The target is the bacterial sulfur reduction protein DsrE.

Target sequence: MSTVLITLREGPYGSEMPFTALKLAGTILAEHPQTAVRLFLVSDAVHCAVDQQTPPEGWPNIGEMLRDVIARGAEVKLCVTCVKARGLTYIPLIPGAGIGSMSDFSDWTVTSDRVISL

Starting binder sequence: GSGKPGSPEGKVFEMFGDRLKAASEEELRALSEEMVDELEILLRKEKDYDDDLSEEEKEALEASKTQFAQDIRYLWKELKEEQANQ

Every structure and binding verdict here comes from computation, not from experiment.

## Mutant 1: Arg73Tyr

Arg73, on the binder's third helix, rests against the target's Pro92. Swapping it for tyrosine is predicted to boost binding, and this mutant becomes the template. Tyr73 keeps the contact, and an aromatic face probably suits the proline ring better than a flexible, charged chain does. Nearby, binder Tyr74 gains a hydrogen bond to target Asp51, and binder Ala69 meets target Thr89.

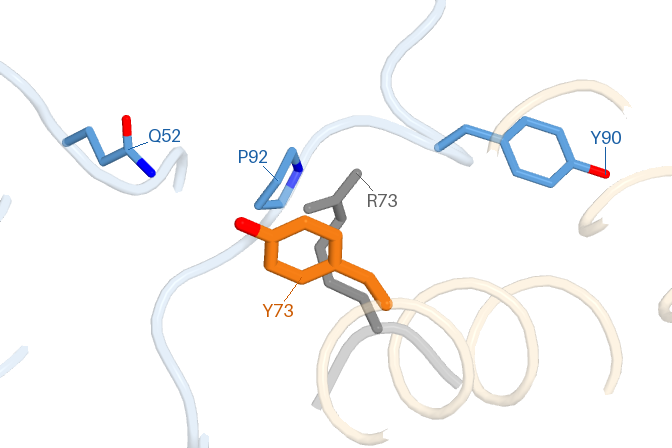
Arg73Tyr near target Gln52, Tyr90 and Pro92, with the old side chain gray, the new one orange and target residues blue. Each close-up shows one of several predicted models, with close polar atoms joined by dashes; the description keeps to bonds found in a majority of the models.

## Mutant 2: Val36Leu

Val36, on the binder's second helix, leans on target Tyr90. Leucine here is predicted to be harmless but no improvement, so the template stands. Leu36 meets the same ring, suggesting that either aliphatic side chain will serve.

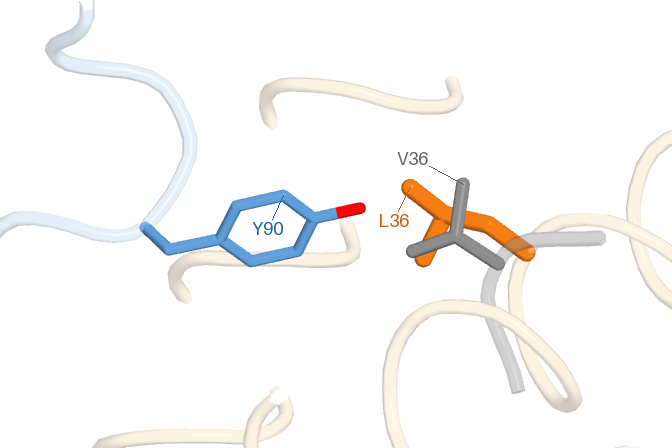
Val36Leu beside target Tyr90.

## Mutant 3: Arg29Ile and Glu59Ala

Binder Arg29 also contacts target Tyr90. Glu59, on the third helix, lies against target Val80, Ser101 and Met102 and hydrogen-bonds to the Met102 backbone. Together the swaps are expected to hurt badly. Ile29 still reaches Tyr90, but Ala59 only grazes Val80 and Ser101. The lost backbone bond is a plausible cause, though the swaps cannot be separated.

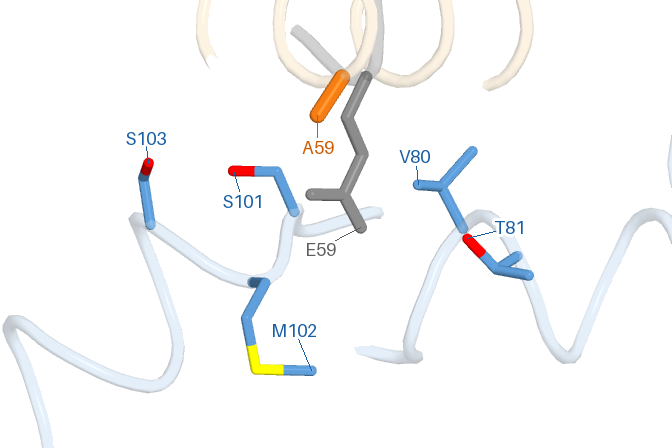
Glu59Ala among target Val80, Thr81, Ser101, Met102 and Ser103.

## Mutant 4: Glu59Asp

This swap shortens the binder acid that bonds to the backbone of target Met102. The model finds the mutant about as likely to bind as the template, which is retained. Asp59 gives up Val80 but keeps Ser101 and the backbone bond, so the carboxylate may matter more than the chain carrying it.

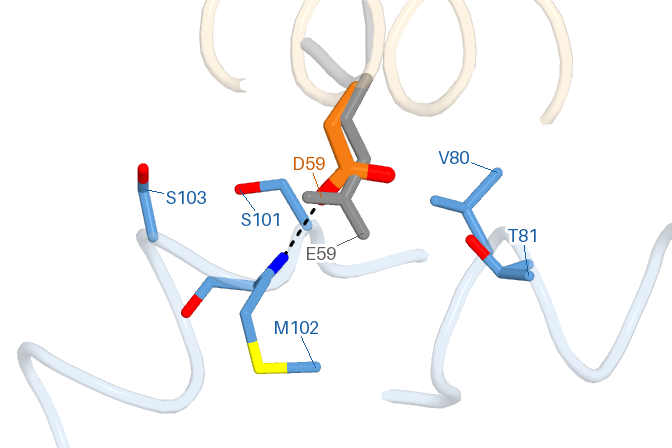
Glu59Asp with target Val80, Ser101 and Met102.

## Mutant 5: Arg29Lys and Gln70Tyr

Arg29 sits against target Tyr90, while Gln70, on the binder's third helix, hydrogen-bonds to the target backbone at Thr89, Ile91 and Leu93. The pair is predicted to diminish binding sharply. Lys29 finds no stable partner, and Tyr70 bonds to the Leu88 and Ile91 backbone instead. Binder Ser32 and Glu33 lose Tyr90, and binder Glu62 loses target Lys84. Either swap could be unsettling the interface.

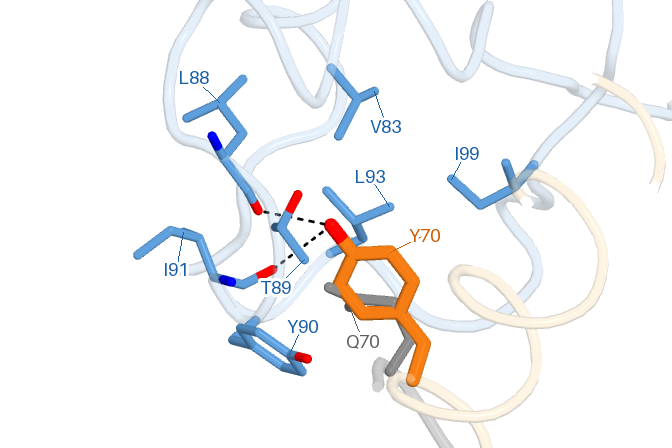
Gln70Tyr beside target Leu88, Thr89, Ile91 and Leu93.

## Mutant 6: Glu25Leu

Glu25, on the binder's second helix, has no lasting contact with the target. Leucine is expected to neither help nor hurt, and is not carried forward. It makes no contact either, so the added hydrophobic surface presumably has nothing to bury against.

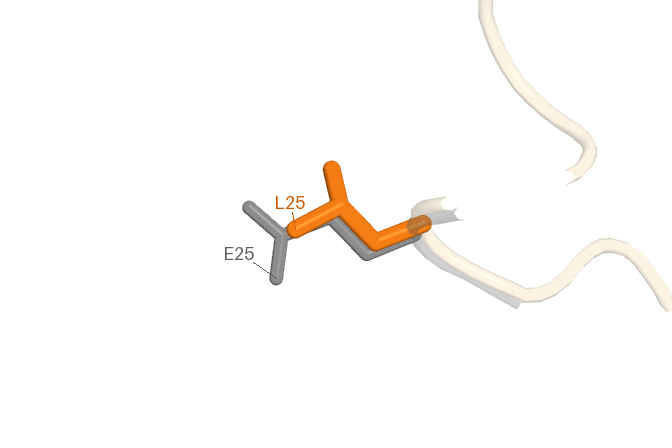
Glu25Leu, with no target residue near enough to draw.

## Mutant 7: Glu33Asp

Binder Glu33 lies along target Tyr90. By the model, the aspartate mutant is far less likely to bind. Asp33 hydrogen-bonds to the tyrosine, but binder Ser32 loses that ring, and binder Glu62 and Ala69 lose target Lys84 and Thr89. In this template, the new bond may come at the price of a shifted fit.

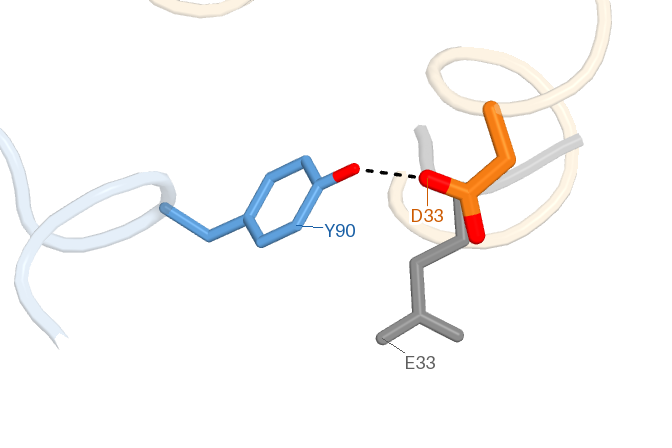
Glu33Asp next to target Tyr90.

## Mutant 8: Ala63Ser and Gln67Arg

On the binder's third helix, Ala63 touches target Val80, and Gln67 both contacts target Ile99 and hydrogen-bonds to its backbone. Predicted binding is essentially unchanged, as is the template. Ser63 only brushes the target, while Arg67 reproduces the glutamine's interactions, probably because it too offers a long chain ending in hydrogen-bond donors.

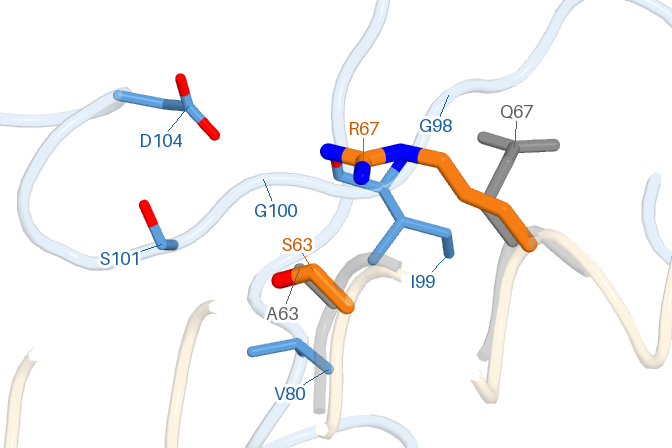
Ala63Ser and Gln67Arg near target Val80, Ile99, Gly100 and Ser101.

## Mutant 9: Gln70Tyr

Now Gln70, which bonds to the target backbone at Thr89, Ile91 and Leu93, is swapped alone. This is predicted to be very harmful, enough to account for mutant 5 without Arg29Lys. Tyr70 bonds to the Leu88 and Thr89 backbone and contacts Leu93 and Ile99, but the same binder contacts with Tyr90 and Lys84 disappear. Glutamine's compact amide, both donor and acceptor, seems to fit this loop in a way a bulky phenol cannot.

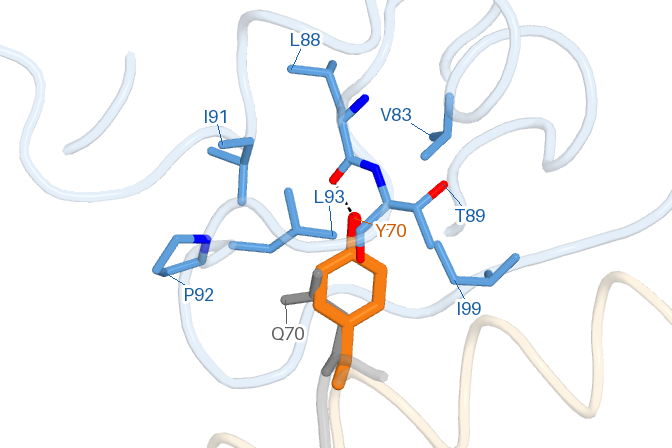
Gln70Tyr among target Leu88, Thr89, Ile91, Leu93 and Ile99.

## Mutant 10: Gln67Leu and Gln70Ile

Both binder glutamines bond to the target backbone, Gln67 at Ile99 and Gln70 along the loop from Thr89 to Leu93. Replacing them is expected to hurt severely. The model cannot place this binder reliably, so there are no new contacts to interpret. Aliphatic side chains cannot hydrogen-bond, and would probably leave those backbone groups unsatisfied.

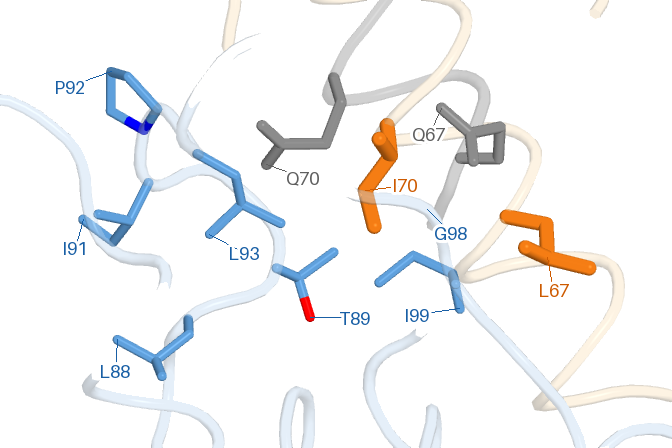
Gln67Leu and Gln70Ile with target Thr89, Ile91, Leu93 and Ile99.

## Mutant 11: Val36Met and Thr66Val

Binder Val36 touches target Tyr90, and Thr66, on the third helix, touches target Thr89 and Ile99. The combination is expected to help, and it becomes the template, with Tyr73 retained. Met36 stays on Tyr90, Val66 adds Val80 and Lys84 to the threonine's contacts, and binder Glu59 gains a hydrogen bond to target Thr81. Trading a hydroxyl for a methyl plausibly suits this largely nonpolar patch, though the credit belongs to the pair.

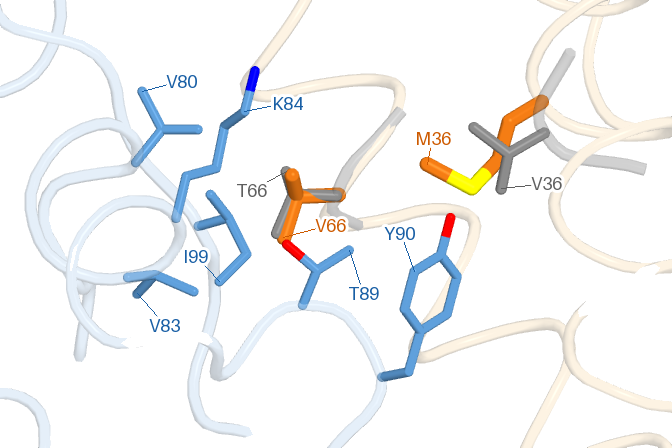
Val36Met and Thr66Val with target Val80, Lys84, Thr89, Tyr90 and Ile99.

## Mutant 12: Glu33Asp and Glu59Arg

Binder Glu33 flanks target Tyr90, and Glu59 now bonds to both target Thr81 and the Met102 backbone. These swaps are predicted to diminish binding greatly. Asp33 again hydrogen-bonds to Tyr90, while Arg59 loses its predecessor's bonds and merely skims the surface. A donor is probably a poor substitute for an acceptor at 59, but Asp33 may share the blame.

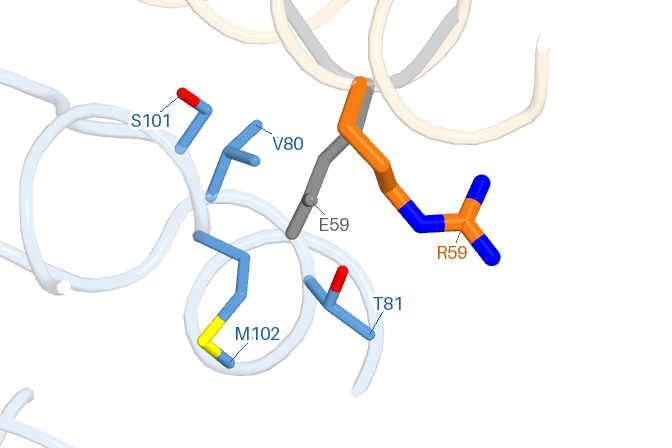
Glu59Arg near target Val80, Thr81, Ser101 and Met102.

## Mutant 13: Glu59Leu and Gln67Tyr

In the template, Glu59 bonds to target Thr81 and Met102, and Gln67 to target Ile99. The model rates this double mutant much less likely to bind. Tyr67 preserves the Ile99 backbone bond, whereas Leu59 keeps only its packing with Val80 and Ser101. Binder Val66 also leaves target Val80 and Lys84, and binder Gln70 loses its bond to Thr89. The missing carboxylate is a suspect, as is the bulk at 67.

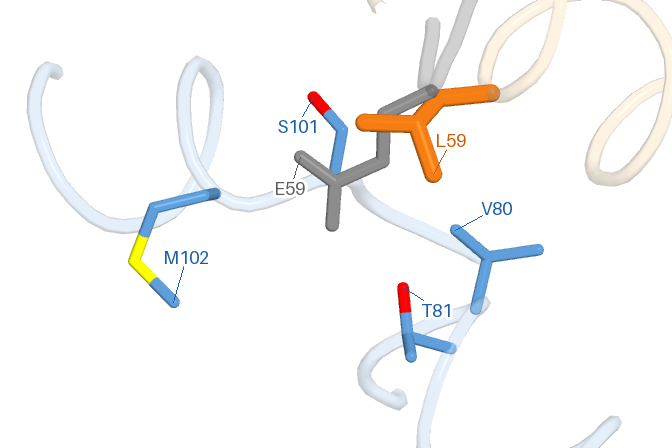
Glu59Leu beside target Val80, Thr81, Ser101 and Met102.

## Mutant 14: Met36Phe

Binder Met36 rests on target Tyr90. Phenylalanine is predicted to be very harmful. Rather than stacking on the tyrosine, Phe36 holds no consistent contact, while binder Glu59 loses target Thr81 and binder Val66 loses target Val80. A rigid ring apparently fails to fit where valine, leucine and methionine do.

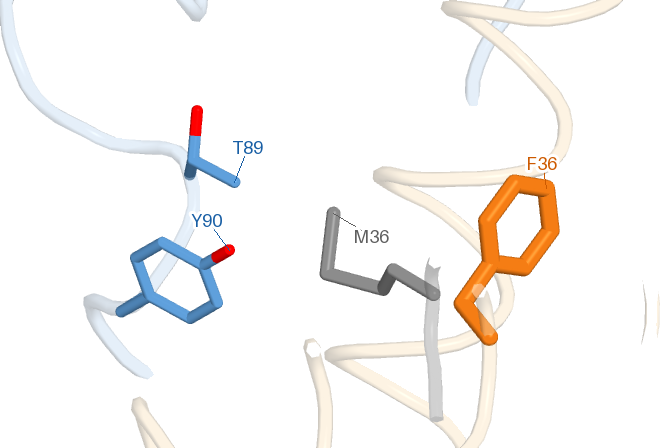
Met36Phe near target Thr89 and Tyr90.

## Mutant 15: Arg29Trp and Tyr74Met

Binder Arg29 touches target Tyr90. Binder Tyr74 sits against target Pro95 and hydrogen-bonds to Asp51 and the Leu93 backbone. A large drop in binding is predicted for the pair. Trp29 maintains contact with Tyr90, but Met74 loses the hydrogen bonds and hardly reaches Pro95. That points toward the tyrosine, without clearing Trp29.

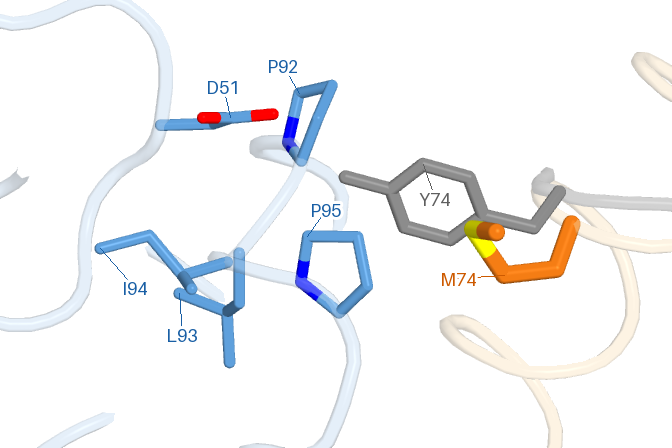
Tyr74Met with target Asp51, Leu93 and Pro95.

## Mutant 16: Glu33Asp and Ala60Lys

Binder Glu33 contacts target Tyr90, while Ala60, on the third helix, only just reaches target Ser101. Together the swaps are predicted to be harmless, with no gain, and the template stays. Asp33 bonds to Tyr90, this time without the losses seen in mutant 7, and Lys60 extends to target Ser103. Either the lysine compensates or the newer template tolerates aspartate better.

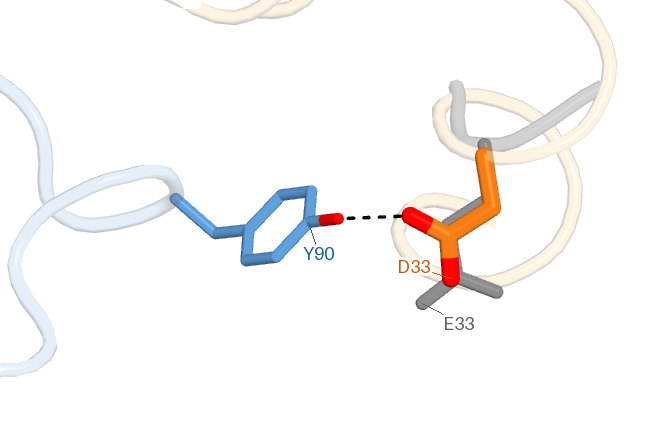
Glu33Asp alongside target Tyr90.

## Mutant 17: Glu59Tyr

Here the only change is to binder Glu59, with its bonds to target Thr81 and Met102 and its contacts with Val80 and Ser101. Tyrosine is expected to hurt. It lies against Thr81 and makes none of the other interactions, supporting the idea that this site prefers a carboxylate.

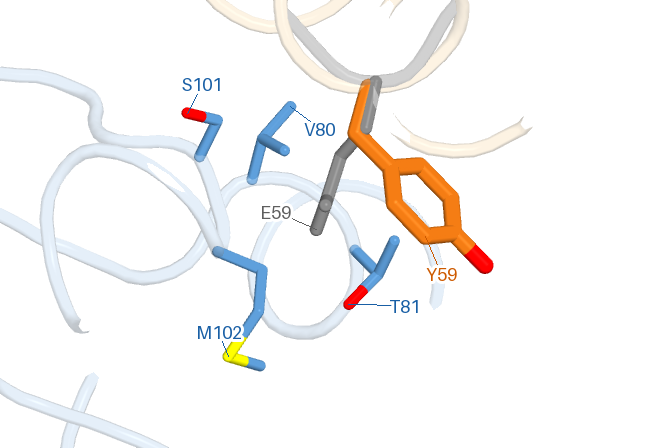
Glu59Tyr among target Val80, Thr81, Ser101 and Met102.

## Mutant 18: Glu59Asp and Val66Ile

Binder Glu59 bonds to target Thr81 and Met102, and Val66 nestles among target Val80, Lys84, Thr89 and Ile99. This mutant is less likely to bind, by the model. Asp59 keeps the Met102 bond but not Thr81, Ile66 loses Val80, and binder Gln70 loses its Thr89 bond. Since aspartate was tolerated earlier, isoleucine may be too large, although that earlier template had no Thr81 bond to lose.

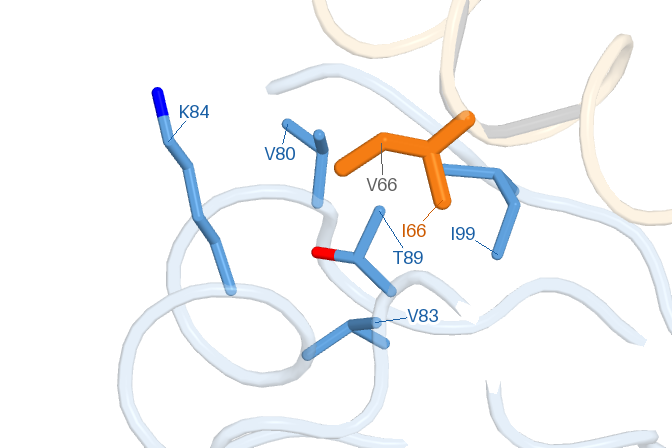
Val66Ile with target Val80, Val83, Lys84, Thr89 and Ile99.

## Mutant 19: Glu33Ala and Glu59Tyr

These swaps remove the binder glutamate flanking target Tyr90 and the one bonded to target Thr81 and Met102. They are predicted to diminish binding. Ala33 scarcely meets Tyr90, and Tyr59 again touches only Thr81. The result resembles Glu59Tyr alone, so the alanine shows no clear additional cost.

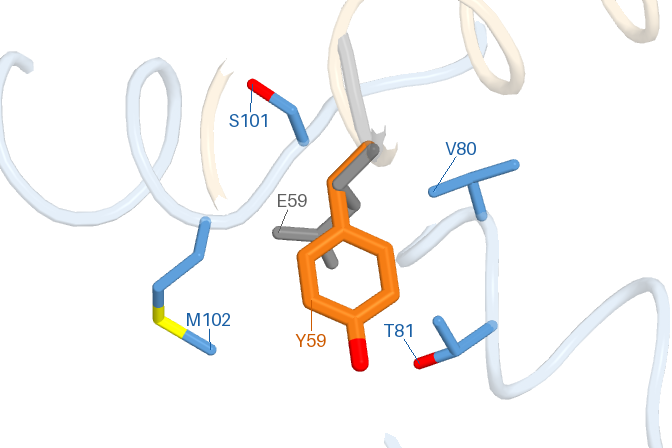
Glu59Tyr near target Val80, Thr81, Ser101 and Met102.

## What the target wants

The best design is mutant 11, carrying Val36Met, Thr66Val and Arg73Tyr. It is predicted to bind better than the starting design, with a confidently modelled interface.

Final binder sequence: GSGKPGSPEGKVFEMFGDRLKAASEEELRALSEEMMDELEILLRKEKDYDDDLSEEEKEALEASKVQFAQDIYYLWKELKEEQANQ

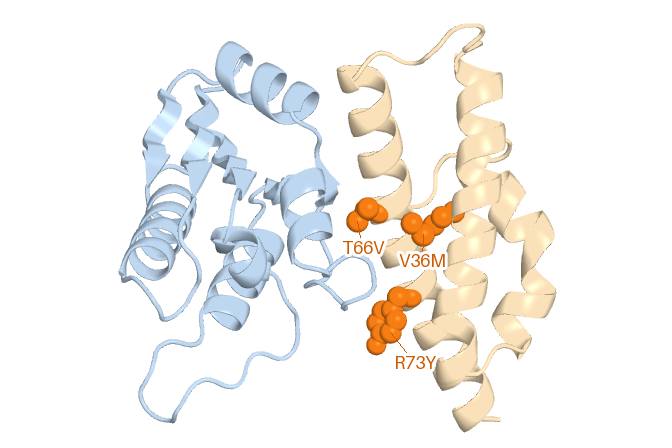
The final complex, with the target pale blue, the binder pale orange and side chains that differ from the start as orange spheres.

The predictions favor a third helix that satisfies the target's exposed backbone: glutamine at binder position 70 for the loop from Thr89 to Leu93, a long donor such as glutamine at 67 for Ile99, and an acid at 59, preferably glutamate, for Met102 and Thr81. Between these, they favor small nonpolar residues, alanine at 63 and valine at 66, against target Val80 and Ile99, with binder Glu62 forming a salt bridge to target Lys84. Tyrosines at 73 and 74 suit target Pro92 and Pro95, the one at 74 also bonding to Asp51 and Leu93.

On the second helix, the predictions favor surrounding target Tyr90 with Arg29, Ser32, Glu33 and an aliphatic residue at 36, methionine in the best design. They argue against aromatic rings at 36, 59 and 70, and against giving up backbone hydrogen bonds for hydrophobic bulk. Aspartate at 33 is risky, its effect depending on the rest of the binder.